Researcher: The target is a DUF433 domain-containing protein from Alienimonas, with this sequence: MSAPEVAGSAVIQVDPEILGGMPVFAGTRVPVDTLFVYLRKGYRVEDFCDHFPAVTAEQAGAVLEWTGRQLAAAA

The starting design is a 79-residue minibinder: MSVEEVFKAQAEVLQFYSDLEDGKVEASKKAIKKYKKLKKRLQKFLKEISKEDPDLKGVVKDILMLIKAILKLLKKRLS

Here is the predicted structure of the unmutated complex.
Amino acid sequence: MSAPEVAGSAVIQVDPEILGGMPVFAGTRVPVDTLFVYLRKGYRVEDFCDHFPAVTAEQAGAVLEWTGRQLAAAA
Amino acid sequence: MSVEEVFKAQAEVLQFYSDLEDGKVEASKKAIKKYKKLKKRLQKFLKEISKEDPDLKGVVKDILMLIKAILKLLKKRLS
């Protein structure tokens, strides 16, 4: 239960050669944090995915669901 | 610059970097000029962003890191 997945494949990748090791959506150079910045600025997941078509709605949803579960478990 | 322009720039810079690495676009001196200009615009904008907006500052810094990588790769391929 340590990382978000889609169909058994990890959604988050950390590679020191990509953005200094910042977590990205697997197979892309799109920071996972950018999704959250979009949401904090009032944009929807659909807007994010339109801008970053390499990230699927399933990947973004998996990150959001996983984050919610981590917060619930940390309570 | 506006928040929307920054997000659009991020998406475009990420796409260009991906295309450059995938061989879908050729390195050119025109691209070097373009990204040097964009770098200067973003550096100026970064100084203007409120201290109370770390999210936008973070995005601009991420774009600047990508542009640095793009310029390095462009110069390497044209050398």

What does the site look like?

Modeller: Every structure and binding outcome here is computed rather than measured. The target offers Thr34, Val37, Tyr38, Arg40, Lys41 and His51 on helices, and Leu19, Arg29, Val30, Tyr43 and Phe52 on loops, so nonpolar and aromatic surface is mixed with positive charge. The binder faces it with helix 1, helix 3 and the loop leading into helix 3.

Researcher: Taking the starting design as the parent sequence, what does p.Ala11Glu do?

Modeller: Ala11, on binder helix 1, rests against the target's His51 and Phe52. The mutant is a poorer predicted binder, and it cannot be placed reliably on the target. Glutamate is probably too long and too charged for a spot where a methyl group meets aromatic rings.

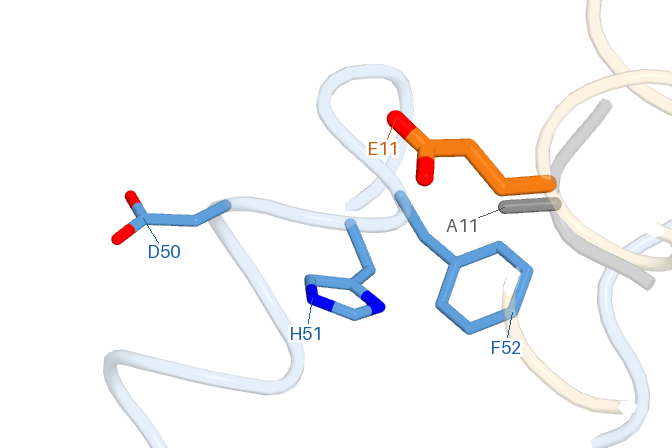
The edit p.Ala11Glu, with the old side chain in gray, the new one in orange, and target residues Asp50, His51 and Phe52 in blue. These views use one predicted model apiece and draw its polar contacts as dashes; the text counts only contacts that most of the models share.

Researcher: What about p.Phe7Ile, a turn earlier on that helix?

Modeller: The binder's Phe7 nestles among target residues Val37, Tyr38, Lys41 and Tyr43. Predicted affinity falls, and no dependable binding geometry emerges. Isoleucine is still hydrophobic, but it likely cannot cover the surface that a flat ring does.

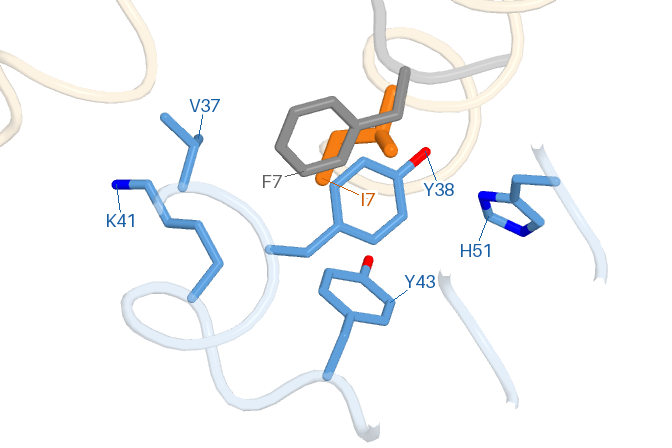
The edit p.Phe7Ile beside target residues Val37, Tyr38, Lys41 and Tyr43.

Researcher: And p.Val59Gln?

Modeller: Val59, on binder helix 3, touches the target's Val37. This mutant is a poorer predicted binder, with an uncertain placement. A polar amide presumably makes a poor partner for valine, which offers no side-chain hydrogen bonds in exchange for displaced water.

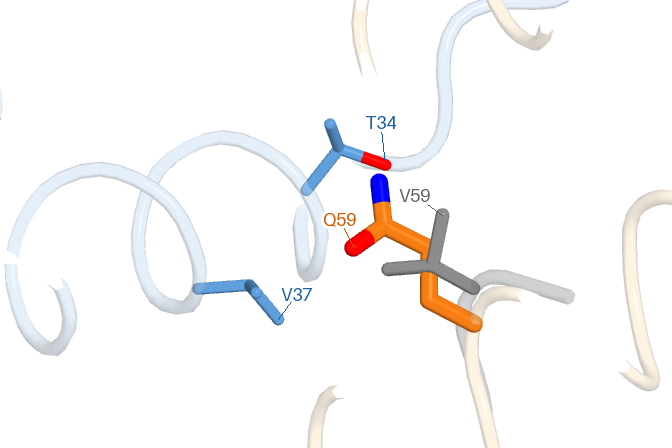
The edit p.Val59Gln with the target's Thr34 and Val37.

Researcher: How does the charge reversal p.Glu4Lys fare?

Modeller: Glu4, early in binder helix 1, only grazes the target's Tyr43. Predicted affinity is about the same. Lysine brushes that tyrosine just as lightly, so charge seems to matter little here, and the parent sequence keeps glutamate.

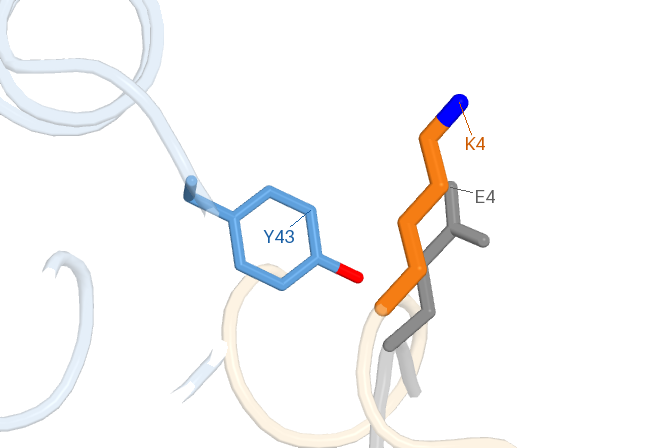
The edit p.Glu4Lys near the target's Tyr43.

Researcher: What happens with p.Glu21Asp?

Modeller: Glu21, far along binder helix 1, forms a salt bridge with the target's Arg29. Predicted affinity holds roughly steady. Aspartate makes the same bridge, perhaps because the flexible arginine accommodates a shorter partner. The edit is not carried forward.

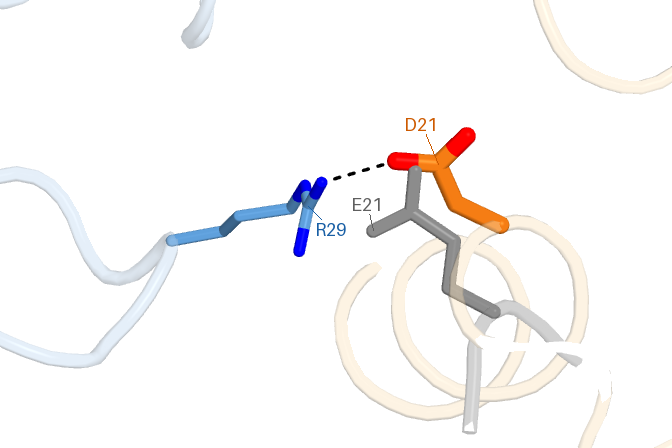
The edit p.Glu21Asp with the target's Arg29.

Researcher: What does p.Asp53Trp do?

Modeller: Asp53, in the binder loop before helix 3, makes a salt bridge to the target's Lys41. Predicted affinity falls, and the mutant has no trustworthy docked position. Tryptophan removes the negative charge and adds bulk, and either could be responsible.

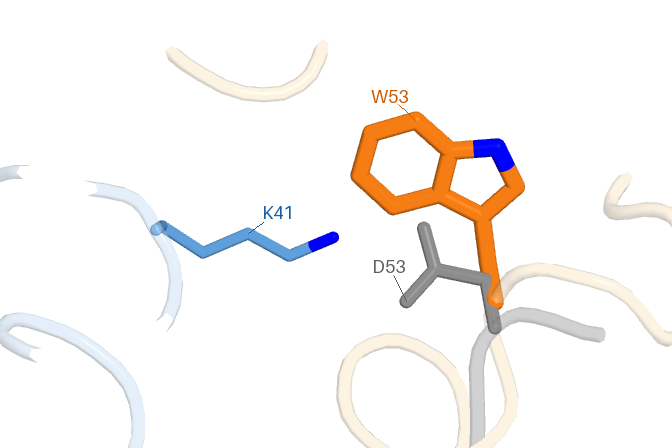
The p.Asp53Trp mutant laid onto the pose of the parent sequence, with the target's Lys41.

Researcher: And p.Asp53Ile at the same position?

Modeller: This again replaces the binder's partner for target Lys41, and the result is a poorer predicted binder whose contacts cannot be assigned. Isoleucine is much smaller than tryptophan, which points toward the lost charge as the shared problem.

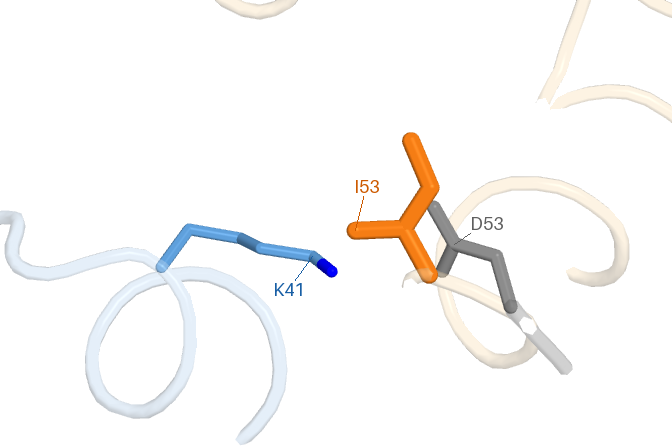
The edit p.Asp53Ile beside the target's Lys41.

Researcher: Back on helix 1, what about p.Leu14Phe?

Modeller: The binder's Leu14 lies against target residues Arg29, Val30 and Phe52. Predicted affinity is essentially unchanged. The ring keeps Arg29 and Val30 and reaches the target's Leu19 and Pro31, but gives up Phe52. Gains and losses may cancel, and the parent sequence stays as it is.

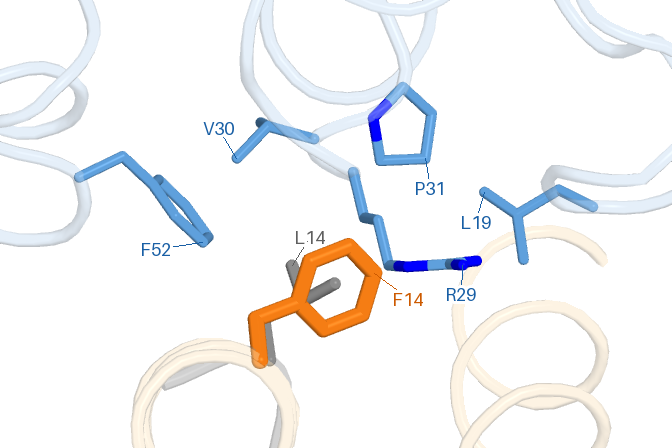
The edit p.Leu14Phe among target residues Leu19, Arg29, Val30, Pro31 and Phe52.

Researcher: How does p.Asp53Tyr compare with the parent sequence?

Modeller: It removes the binder aspartate that pairs with target Lys41. Predicted affinity falls, leaving the bound arrangement unclear. Tyrosine's hydroxyl can form hydrogen bonds, but that apparently does not replace a carboxylate.

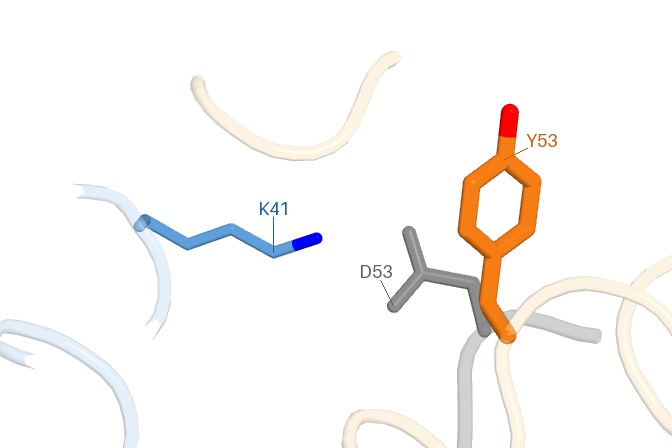
The edit p.Asp53Tyr with the target's Lys41.

Researcher: What comes of p.Met65Leu?

Modeller: Met65, on binder helix 3, has no consistent contact with the target in the parent sequence. The mutant is neither a better nor a poorer predicted binder. Leucine finds no regular partner either, which may be why the swap is neutral, and it is not kept.

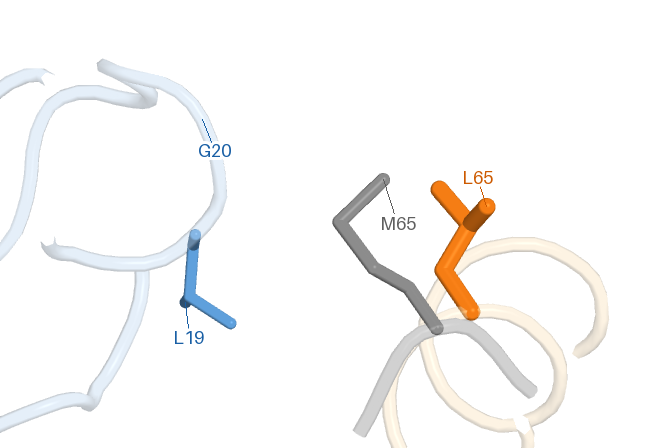
The edit p.Met65Leu with target residues Leu19 and Gly20.

Researcher: And p.Phe7Tyr?

Modeller: This adds a hydroxyl to the binder ring that sits among the target's Val37, Tyr38, Lys41 and Tyr43. The mutant is a poorer predicted binder and has no well-defined position on the target. The pocket may lack room, or a hydrogen-bond partner, for a polar tip.

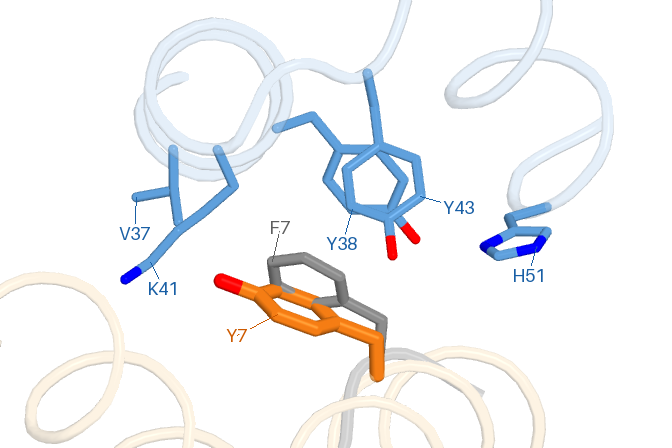
The p.Phe7Tyr mutant superimposed on the pose of the parent sequence, with target residues Val37, Tyr38, Lys41 and Tyr43.

Researcher: What about p.Asp53Gln?

Modeller: A neutral amide replaces the binder acid that bridges to target Lys41. Predicted affinity falls, with no reliable complex to inspect. Aromatic, aliphatic and polar replacements all lose ground, so the charge is probably what counts, though aspartate may also help shape the loop.

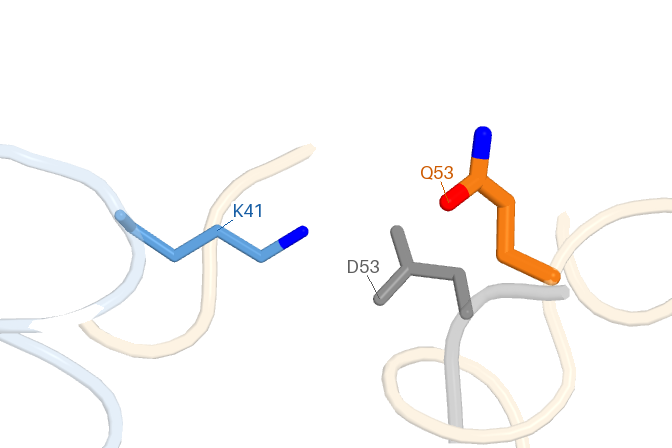
The p.Asp53Gln mutant overlaid on the pose of the parent sequence, beside the target's Lys41.

Researcher: What is the effect of p.Phe7Ser?

Modeller: Serine replaces the binder ring that contacts target Val37, Tyr38, Lys41 and Tyr43. This gives a poorer predicted binder of uncertain orientation. Such a small polar group likely leaves the pocket unfilled. Together with isoleucine and tyrosine, it suggests that both the shape and the nonpolar character of phenylalanine matter.

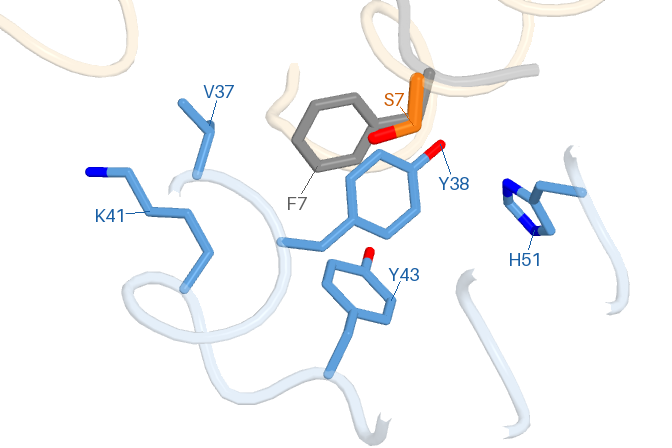
The edit p.Phe7Ser among the target's Val37, Tyr38, Lys41 and Tyr43.

Researcher: How about p.Glu4Asn?

Modeller: The binder's Glu4 has only its glancing contact with target Tyr43. Predicted affinity stays about level. Asparagine skims the target's Tyr43 and His51, seemingly too lightly to matter. The parent sequence is still the starting design.

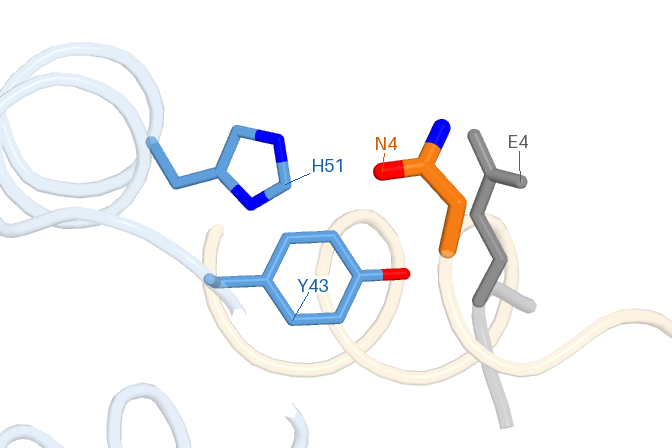
The edit p.Glu4Asn near target residues Tyr43 and His51.

Researcher: What does p.Leu14Ile do?

Modeller: It puts an isomer in place of the binder leucine that touches target Arg29, Val30 and Phe52. Predicted affinity rises sharply, and this mutant becomes the parent sequence. Isoleucine touches the same residues, so the contacts alone do not explain the gain. Branching nearer the backbone may fit this surface more snugly than either leucine or phenylalanine can.

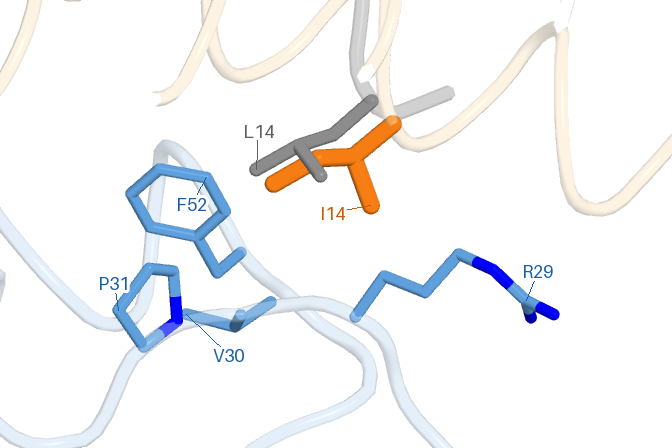
The edit p.Leu14Ile with target residues Arg29, Val30, Pro31 and Phe52.

Researcher: With Ile14 in the binder, what does p.Ala9Ile do?

Modeller: Ala9, on binder helix 1, makes no persistent contact with the target. The mutant is a better predicted binder, so the edit joins the parent sequence. Ile9 does not engage the target consistently either, leaving no direct explanation. It might steady the binder's own fold, but that is conjecture.

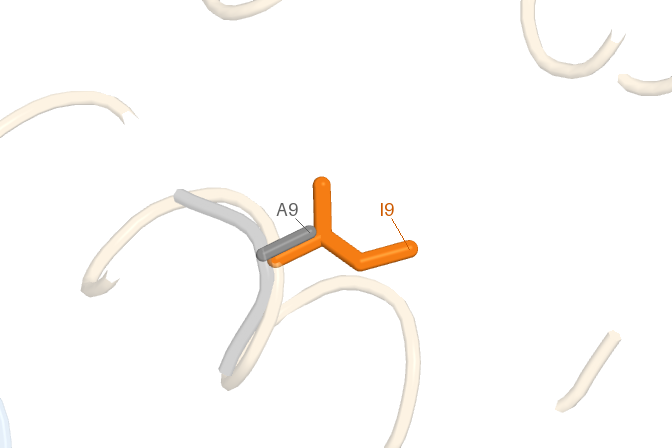
The edit p.Ala9Ile, with no target residue near enough to be drawn.

Researcher: On that background, what about p.Asp55Lys?

Modeller: Asp55, on binder helix 3, leans on the target's Val37 and forms a salt bridge with its Arg40. Predicted affinity falls steeply, and no convincing bound arrangement remains. Lysine probably turns attraction into repulsion near the target's Arg40 and Lys41. The parent sequence retains aspartate.

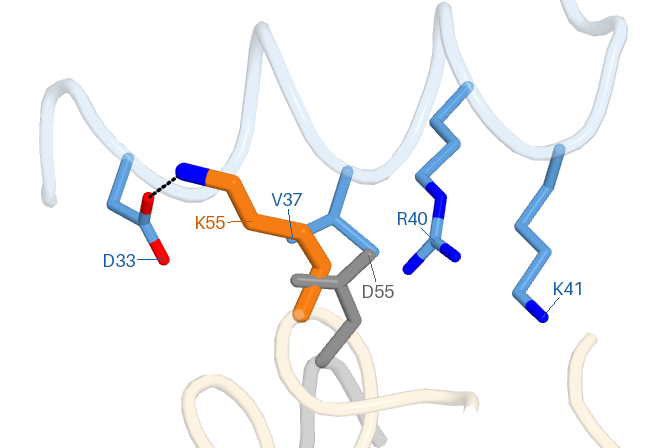
The edit p.Asp55Lys with target residues Asp33, Val37, Arg40 and Lys41.

Researcher: And p.Leu66Asp?

Modeller: In the current parent sequence, Leu66 on binder helix 3 contacts the target's Leu19 and Arg29. Predicted affinity rises, and the edit is kept. Asp66 gives up the Leu19 contact and forms a salt bridge with Arg29. Elsewhere, binder Glu21 loses its own bridge to Arg29, and binder Gln10 loses its hydrogen bond to target Thr34. The new pairing seems to outweigh those losses, perhaps because position 66 is better placed to meet the arginine.

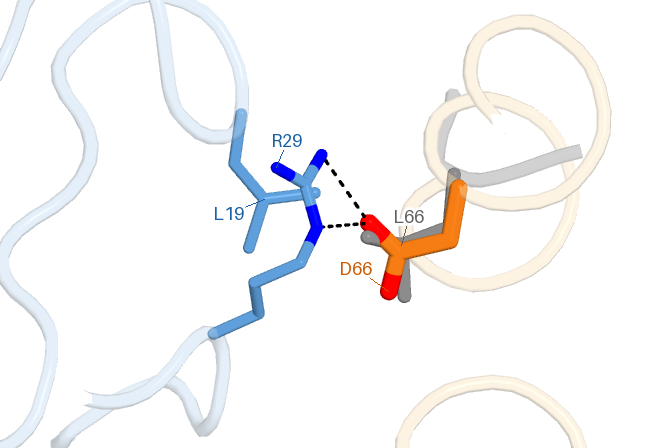
The edit p.Leu66Asp beside the target's Leu19 and Arg29.

Researcher: Which design comes out best overall?

Modeller: The one carrying p.Ala9Ile/p.Leu14Ile/p.Leu66Asp is a far better predicted binder than the starting design, and its interface is modelled with confidence. Its sequence is: MSVEEVFKIQAEVIQFYSDLEDGKVEASKKAIKKYKKLKKRLQKFLKEISKEDPDLKGVVKDILMDIKAILKLLKKRLS

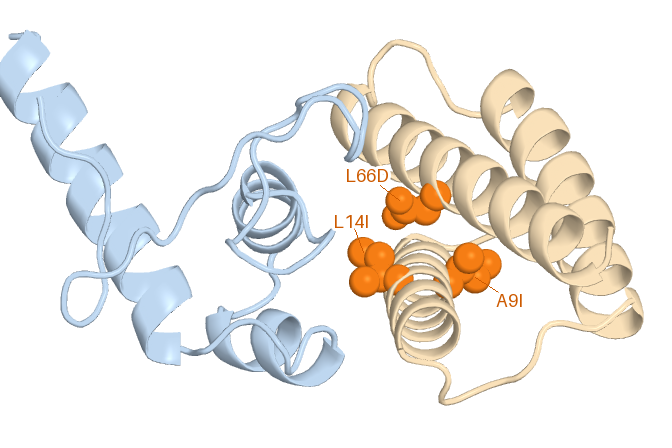
The whole final complex, with the target in pale blue, the binder in pale orange, and the side chains that differ from the start as orange spheres.

Researcher: What does this target want from a binder, then?

Modeller: The predictions favor a closely fitted nonpolar center. On binder helix 1, that means phenylalanine at 7 for the target's Val37, Tyr38, Lys41 and Tyr43, a small alanine at 11 against its His51 and Phe52, and isoleucine at 14 against its Arg29, Val30 and Phe52. From helix 3, valine at 59 meets the target's Val37. Isoleucine at binder position 9 is also favored, apparently indirectly.

Around that center, they favor acids facing the target's positive charges: binder Asp53 with target Lys41, Asp55 with Arg40, and Asp66 with Arg29. Binder positions 4, 21 and 65 tolerate the swaps made in the starting design. That may not carry over to the final complex, where binder Glu4 hydrogen-bonds to target Tyr43 and binder Met65 touches target Leu19.

The changes to avoid, by these predictions, are reshaping the ring at 7 or making it polar, putting larger polar side chains at 11 or 59, removing the charge at 53, and reversing it at 55.